Nanobody variants against 3-hydroxyacyl-[acyl-carrier-protein] dehydratase

The surface this nanobody covered ran from a stretch of beta strand, across neighboring helices, to a loop rich in aromatic side chains. It belonged to 3-hydroxyacyl-[acyl-carrier-protein] dehydratase from Hyphomicrobiales, an enzyme of fatty acid synthesis. None of these binders was made or tested, and their structures and binding effects alike are predictions.

Here is the target: MRLEYFDIIDSVDVFDLEKGHVEATSTIPDESPVFEGHFPGYPIMPGVLLLEMMNHTAGYLLLGMNNFGRLPFFAGAKKVKIRSFALPGMVMKSTCDLVHDGSGFSITRNSIHIDGKLIADAELTMMLMDFPSPELPVLVRERARRHGVEMGMMS

And here is the starting nanobody: ELQLVESGGGLVQAGGSLTVSCAASGFIPTAFLSGWSRQAPGKERELVAAIDGFGNINYADTVKGRFTISRDNAKNTLYLQMNSLKPEDTAMYYCAKRVPIGIIDVTYWGQGTQVTVSG

The predicted pose of the binder on its target:
Amino acid sequence: MRLEYFDIIDSVDVFDLEKGHVEATSTIPDESPVFEGHFPGYPIMPGVLLLEMMNHTAGYLLLGMNNFGRLPFFAGAKKVKIRSFALPGMVMKSTCDLVHDGSGFSITRNSIHIDGKLIADAELTMMLMDFPSPELPVLVRERARRHGVEMGMMS
Amino acid sequence: ELQLVESGGGLVQAGGSLTVSCAASGFIPTAFLSGWSRQAPGKERELVAAIDGFGNINYADTVKGRFTISRDNAKNTLYLQMNSLKPEDTAMYYCAKRVPIGIIDVTYWGQGTQVTVSG
């Protein structure tokens, strides 16, 4: 497994585990090293950006709900509607609401707004799995802290 | 962990056709982006073709109309059909998948398959 830096989230603005609700913000980069994890020499494919933003927002919700004990893996998207694509310099507001949390998988409803306008929404399926290596829990917790997510007490 | 293995490379005459394949094995997460890049001797690696999680496809200008990317999700296999090959297409061809793992995105690369176009 090769880890490449790409950090689309600027901040997690709402982290409400009781309501099963997370909101996050990101400004889309122009031509920055943050795209080093995409294929070299290609511009951002707009659909990839939207999926990445939705997935990371849902990832925070699910990590929080399991006390960062298991890792959510993207398994698919349904009911996908793309009304506009995000362009460099725009600010995405990503919202995730829990729909179902069951044996080893979860379903979330995700939306993205730019300037209050709904530009995309989807239903995501995430599989909850053990961390594949001991380094990943540390990396995940450190990234969450940088985005403004305070981890509660471990039970 | 996800492993990508390319195959189908070889020597082919200019004007000929070749299909290269990329088989995924191990734990196979859903990818945000799957594609083919190539690296010719002394050159930087360049994107050839990509398909995103919505099914949108992009090609490098140098291969449009000649190359076709496709995938078979049931076989976890990505394909690149290359027609009207030119000596300039000679390169090591790599497949890649960009997959999310929680809040961390990971790019997996294969080891490559050599395509050599003579004539």

Residues are numbered sequentially along each chain, without an antibody numbering scheme. Each mutant was built on the best design so far, which I will call the baseline.

We begin with T30V + I103Y. The binder's Thr30, in CDR1, lay against target Phe74 and Ala75 and hydrogen-bonded to the latter's backbone. Its Ile103, in CDR3, sat in a helical pocket formed by target His56, Gly59, Tyr60, Leu63, Val140 and Arg143. Predicted affinity was far lower, and the nanobody could not be placed reliably. Valine lacks threonine's hydroxyl and tyrosine may have crowded the pocket, so either edit could have been responsible.

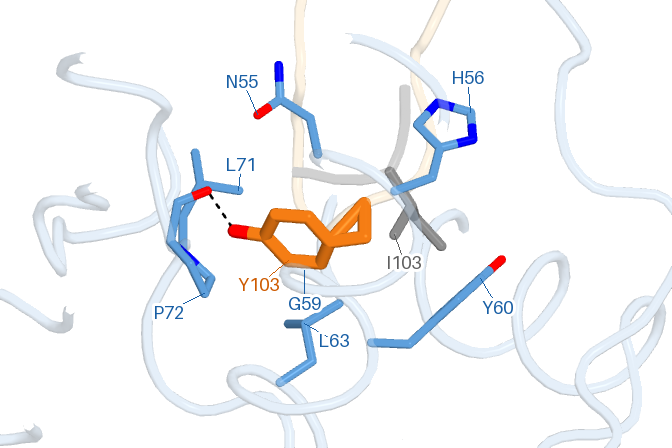
I103Y near target His56, Tyr60 and Leu63, with the old side chain gray, the new one orange and the target's residues blue. In every panel, a dashed line is a polar contact in that particular model; the text counts only contacts that most of the models share.

The next mutant, I103D, changed only that isoleucine, whose neighbors included target Leu63 and Val140. The edit was predicted to be very harmful, leaving no trustworthy pose. Burying a carboxylate means stripping away its water, and this largely nonpolar pocket probably offered little in return.

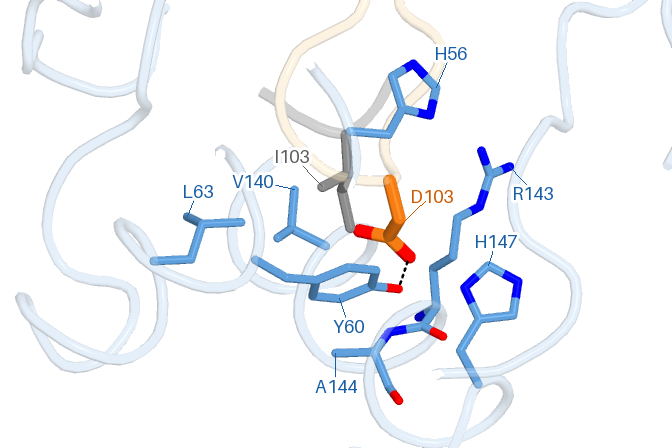
I103D among target Tyr60, Leu63, Val140 and Arg143.

Further along CDR3 came D105S. The binder's Asp105 hydrogen-bonded to target His56 and lay close to the similarly charged target Glu52. Predicted affinity was higher, and this mutant became the baseline. Serine hydrogen-bonded to both of those residues and rested against target Phe6, pairing with its backbone. Nearby, the backbone of binder Ile103 and Ile104 gained bonds to target His56, while backbone bonds to target Asn55 and Arg143 were lost. The likeliest benefit was relief from the repulsion between two acids.

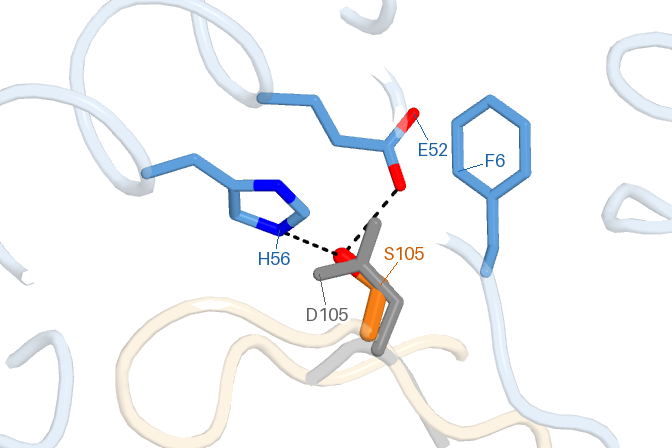
D105S with target Phe6, Glu52 and His56.

On that baseline came F54L + I103D. In CDR2, the binder's Phe54 touched target Gly47, Leu51, Val80 and Ile82, while its Ile103 still occupied the helical pocket. The pair had much lower predicted affinity and no dependable placement. Since I103D had done similar damage alone, this told us little about the leucine.

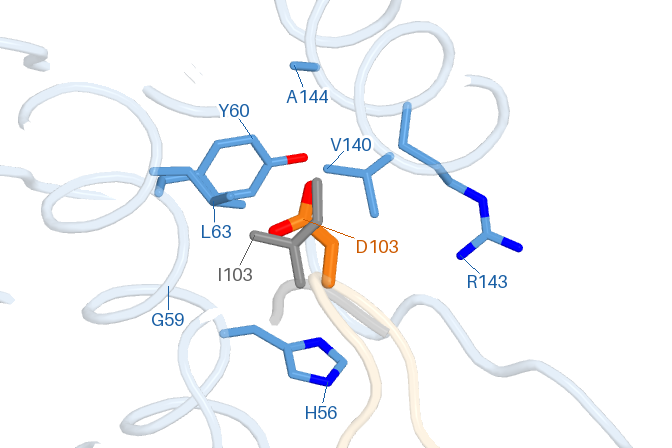
I103D laid onto the baseline's pose, beside target His56, Tyr60, Leu63 and Val140.

F32W + I103W put tryptophan at two sites. The binder's Phe32, in CDR1, had contacted target Leu51, Glu52, Asn55 and Phe74, and its Ile103 had contacted target Gly59, Tyr60, Leu63 and Val140. Together the edits were predicted to be strongly harmful, and no convincing complex emerged. The large rings may not have fitted, at one site or both.

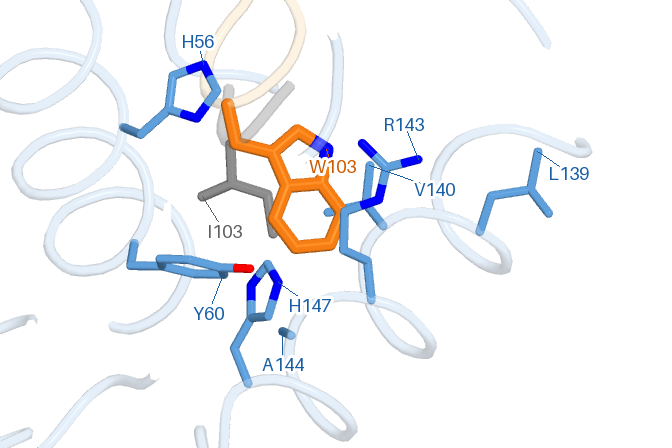
I103W near target His56, Tyr60, Val140 and Arg143.

Now consider G53V + F54L, both in CDR2. The binder's Gly53 had no consistent contact, and its Phe54 lay on the patch around target Leu51 and Val80. This combination was predicted to be helpful, and both edits were carried forward. Valine reached target Phe74, while leucine kept Leu51 and Val80 but let go of Gly47 and Ile82. Binder Arg98 also gained a hydrogen bond to target His38. Two moderate aliphatic side chains may have matched this nonpolar surface better than one ring, though neither edit can be credited alone.

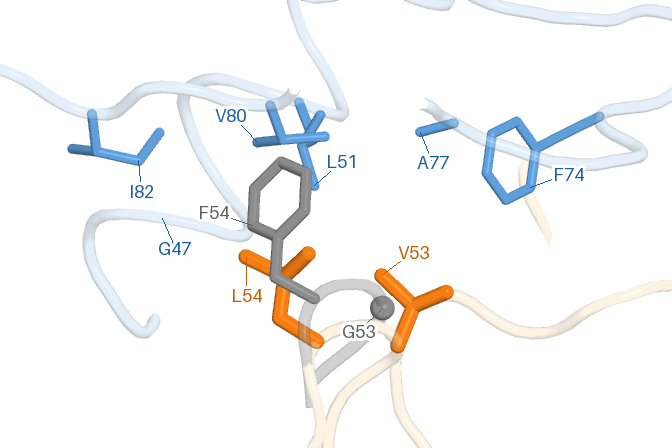
G53V + F54L beside target Leu51, Phe74, Val80 and Ile82.

S105R replaced the binder serine that hydrogen-bonded to target Glu52 and His56. Predicted affinity was far lower, with no reliable pose to inspect. You might expect arginine to pair well with a glutamate, but the space was probably too tight for so long a side chain.

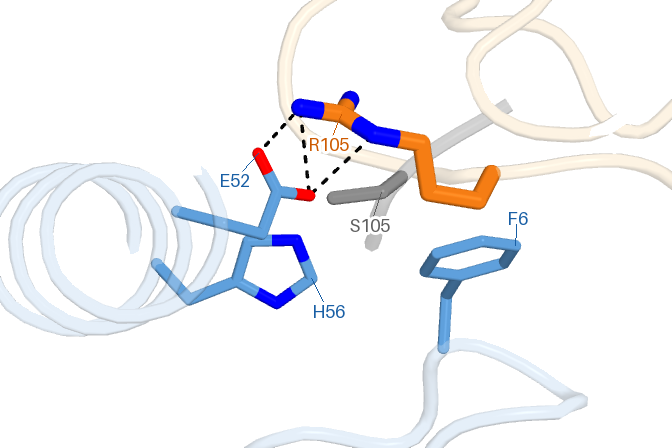
S105R with target Phe6, Glu52 and His56.

G102N + I103D altered adjacent CDR3 residues. The binder's Gly102 made a backbone-to-backbone hydrogen bond with target Pro72, beside the pocket holding its Ile103. The mutant was predicted to be very harmful, and its position on the target was uncertain. The aspartate could account for that, leaving the effect of asparagine unknown.

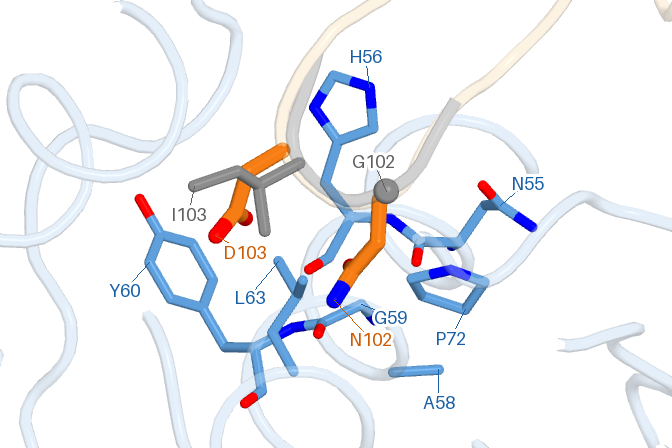
G102N + I103D laid onto the baseline's pose, near target Asn55, His56, Leu63 and Pro72.

Back in CDR1, F32L exchanged the ring that touched target Leu51, Glu52, Asn55 and Phe74. Predicted affinity came out higher, so the edit joined the baseline. Leucine kept those contacts except Asn55. Binder Thr30 gained hydrogen bonds to the backbone of target Phe74 and Ala75, and binder Ser105 recovered a backbone bond to target Phe6 that had lapsed with the CDR2 edits. Perhaps the smaller side chain let the loop settle against the target's strand.

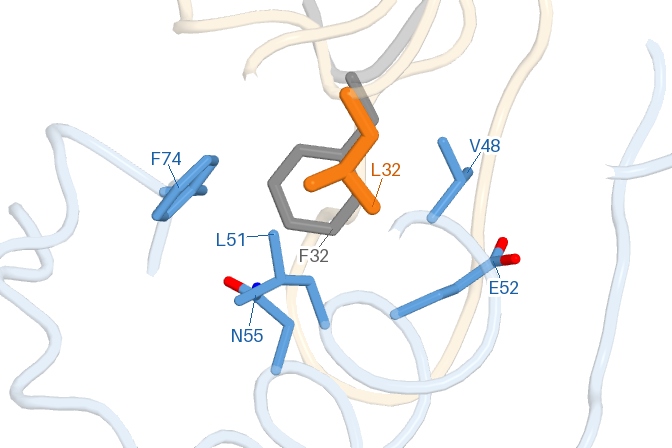
F32L among target Leu51, Glu52, Asn55 and Phe74.

S105G removed the binder hydroxyl that bonded to target Glu52 and His56. It was predicted to be harmless but no improvement, and serine stayed. Glycine retained the backbone bonds to target Phe6 and His56. This suggests that the earlier gain here owed more to removing aspartate than to adding a hydroxyl.

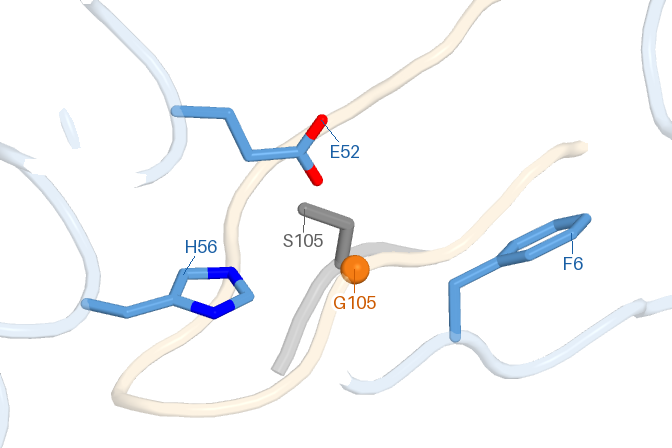
S105G with target Phe6, Glu52 and His56.

N58W enlarged a CDR2 asparagine that leaned on target Tyr42. Predicted affinity was about the same, and the baseline stood. Tryptophan touched target Pro43 instead, while binder Leu33 lost target Phe39 and Tyr42 and picked up Val48. The gains and losses may simply have canceled.

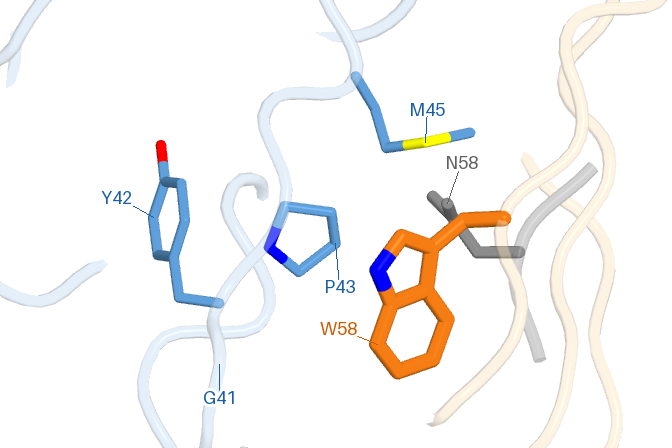
N58W beside target Tyr42, Pro43 and Met45.

With I104L we return to CDR3, where the binder's Ile104 touched target Tyr5 and Arg143 and bonded through its backbone to target His56. The swap was predicted to be neutral and was not kept. Leucine preserved these interactions and added target Leu139, apparently too modest an addition to matter.

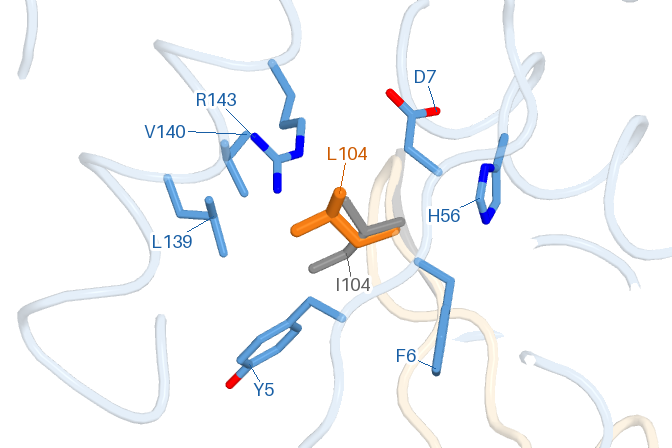
I104L near target Tyr5, His56, Leu139 and Arg143.

L33I reshaped a CDR1 side chain lying against target His38, Phe39 and Tyr42. There was little change in predicted affinity, so leucine remained. The pose shifted, however, and isoleucine met target Leu3 and Val48 instead. One set of nonpolar contacts seems to have substituted for another.

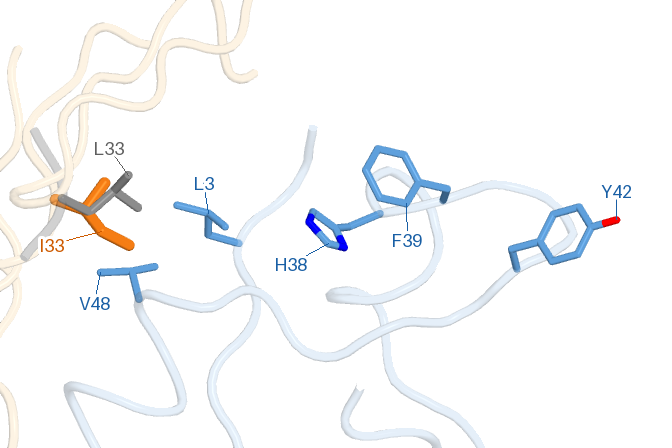
L33I with target Leu3, His38, Phe39, Tyr42 and Val48.

L33F put a ring in place of the same leucine, against the target's aromatic loop. This edit was predicted to be harmless, without displacing the baseline. Phenylalanine held on to target His38 and Phe39 and traded Tyr42 for Ile44 and Val48, suggesting room for several hydrophobic shapes.

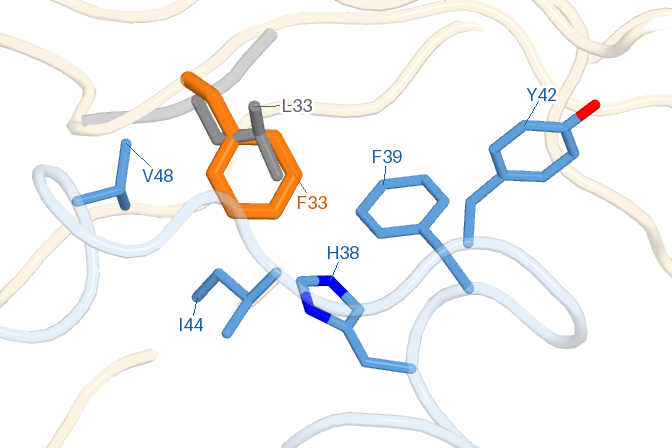
L33F among target His38, Phe39, Ile44 and Val48.

I104V shortened the binder side chain that reached target Tyr5 and Arg143. Predicted affinity hardly moved, and the baseline was retained. Valine lost both contacts but kept the backbone bond to target His56, so side-chain packing here probably contributed little.

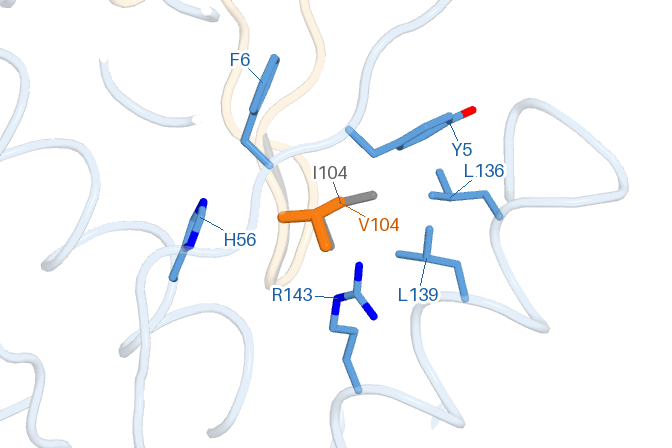
I104V near target Tyr5, His56 and Arg143.

Next was L32V + I103Q. The binder's Leu32 touched target Leu51, Glu52 and Phe74, and its Ile103 filled the pocket from target Gly59 and Leu63 across to Ala144. The mutant was about level with the baseline in predicted affinity and was not adopted. Valine exchanged target Leu51 for Val48. Glutamine touched less of the pocket, but kept target Tyr60 and Val140 and hydrogen-bonded to the latter's backbone. A flexible, uncharged amide may be acceptable there when it finds a partner, although the two edits could also have offset each other.

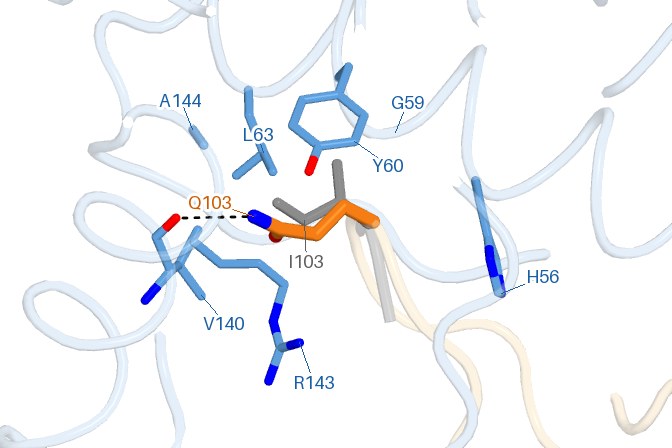
I103Q among target His56, Tyr60, Val140 and Ala144.

G102I added a side chain to the binder glycine whose backbone bonded to target Pro72. Predicted affinity was much lower. Isoleucine made contact with target Leu63, Leu71 and Pro72, but the backbone bond disappeared, as did the one between binder Thr30 and target Phe74. A branched residue probably disturbed the loop's close approach, at a cost that extra hydrophobic contact could not repay.

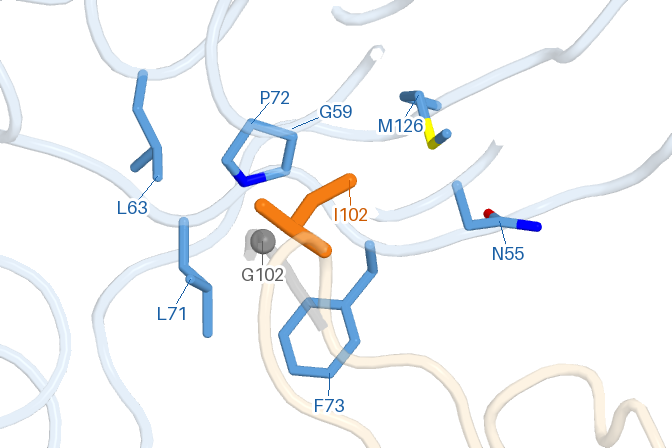
G102I beside target Leu63, Leu71 and Pro72.

The best design overall was therefore F32L + G53V + F54L + D105S. Its predicted affinity was far higher than that of the start, and its interface was modelled with moderate confidence.

Here is its sequence: ELQLVESGGGLVQAGGSLTVSCAASGFIPTALLSGWSRQAPGKERELVAAIDVLGNINYADTVKGRFTISRDNAKNTLYLQMNSLKPEDTAMYYCAKRVPIGIISVTYWGQGTQVTVSG

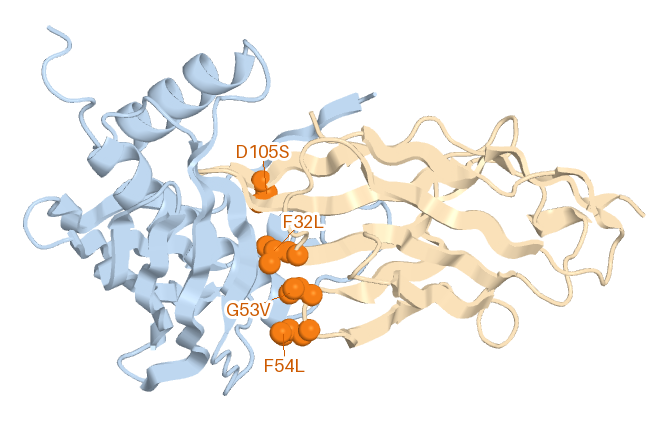
The whole final complex, with the target pale blue, the binder pale orange and the side chains that differ from the start as orange spheres.

So what does this target want from a binder? The predictions favored a closely fitting CDR3, with glycine at binder position 102 bonded to the backbone of target Pro72, and a medium-sized, uncharged side chain such as isoleucine at 103 in the helical pocket. At binder position 105 they favored serine or glycine, small and neutral beside target Glu52, which already had a salt-bridge partner in the binder's unedited Arg98.

In the binder's other loops, they favored leucine at 32, with Thr30 bonded along the target's strand, and valine and leucine together at 53 and 54. Positions 33, 58 and 104 accepted the hydrophobic replacements tried, without predicted gain. The things to avoid, by these predictions, were aspartate at 103, aspartate or arginine at 105, and a branched side chain at 102. Large aromatics at 103 were also suspect, though they only appeared alongside other edits.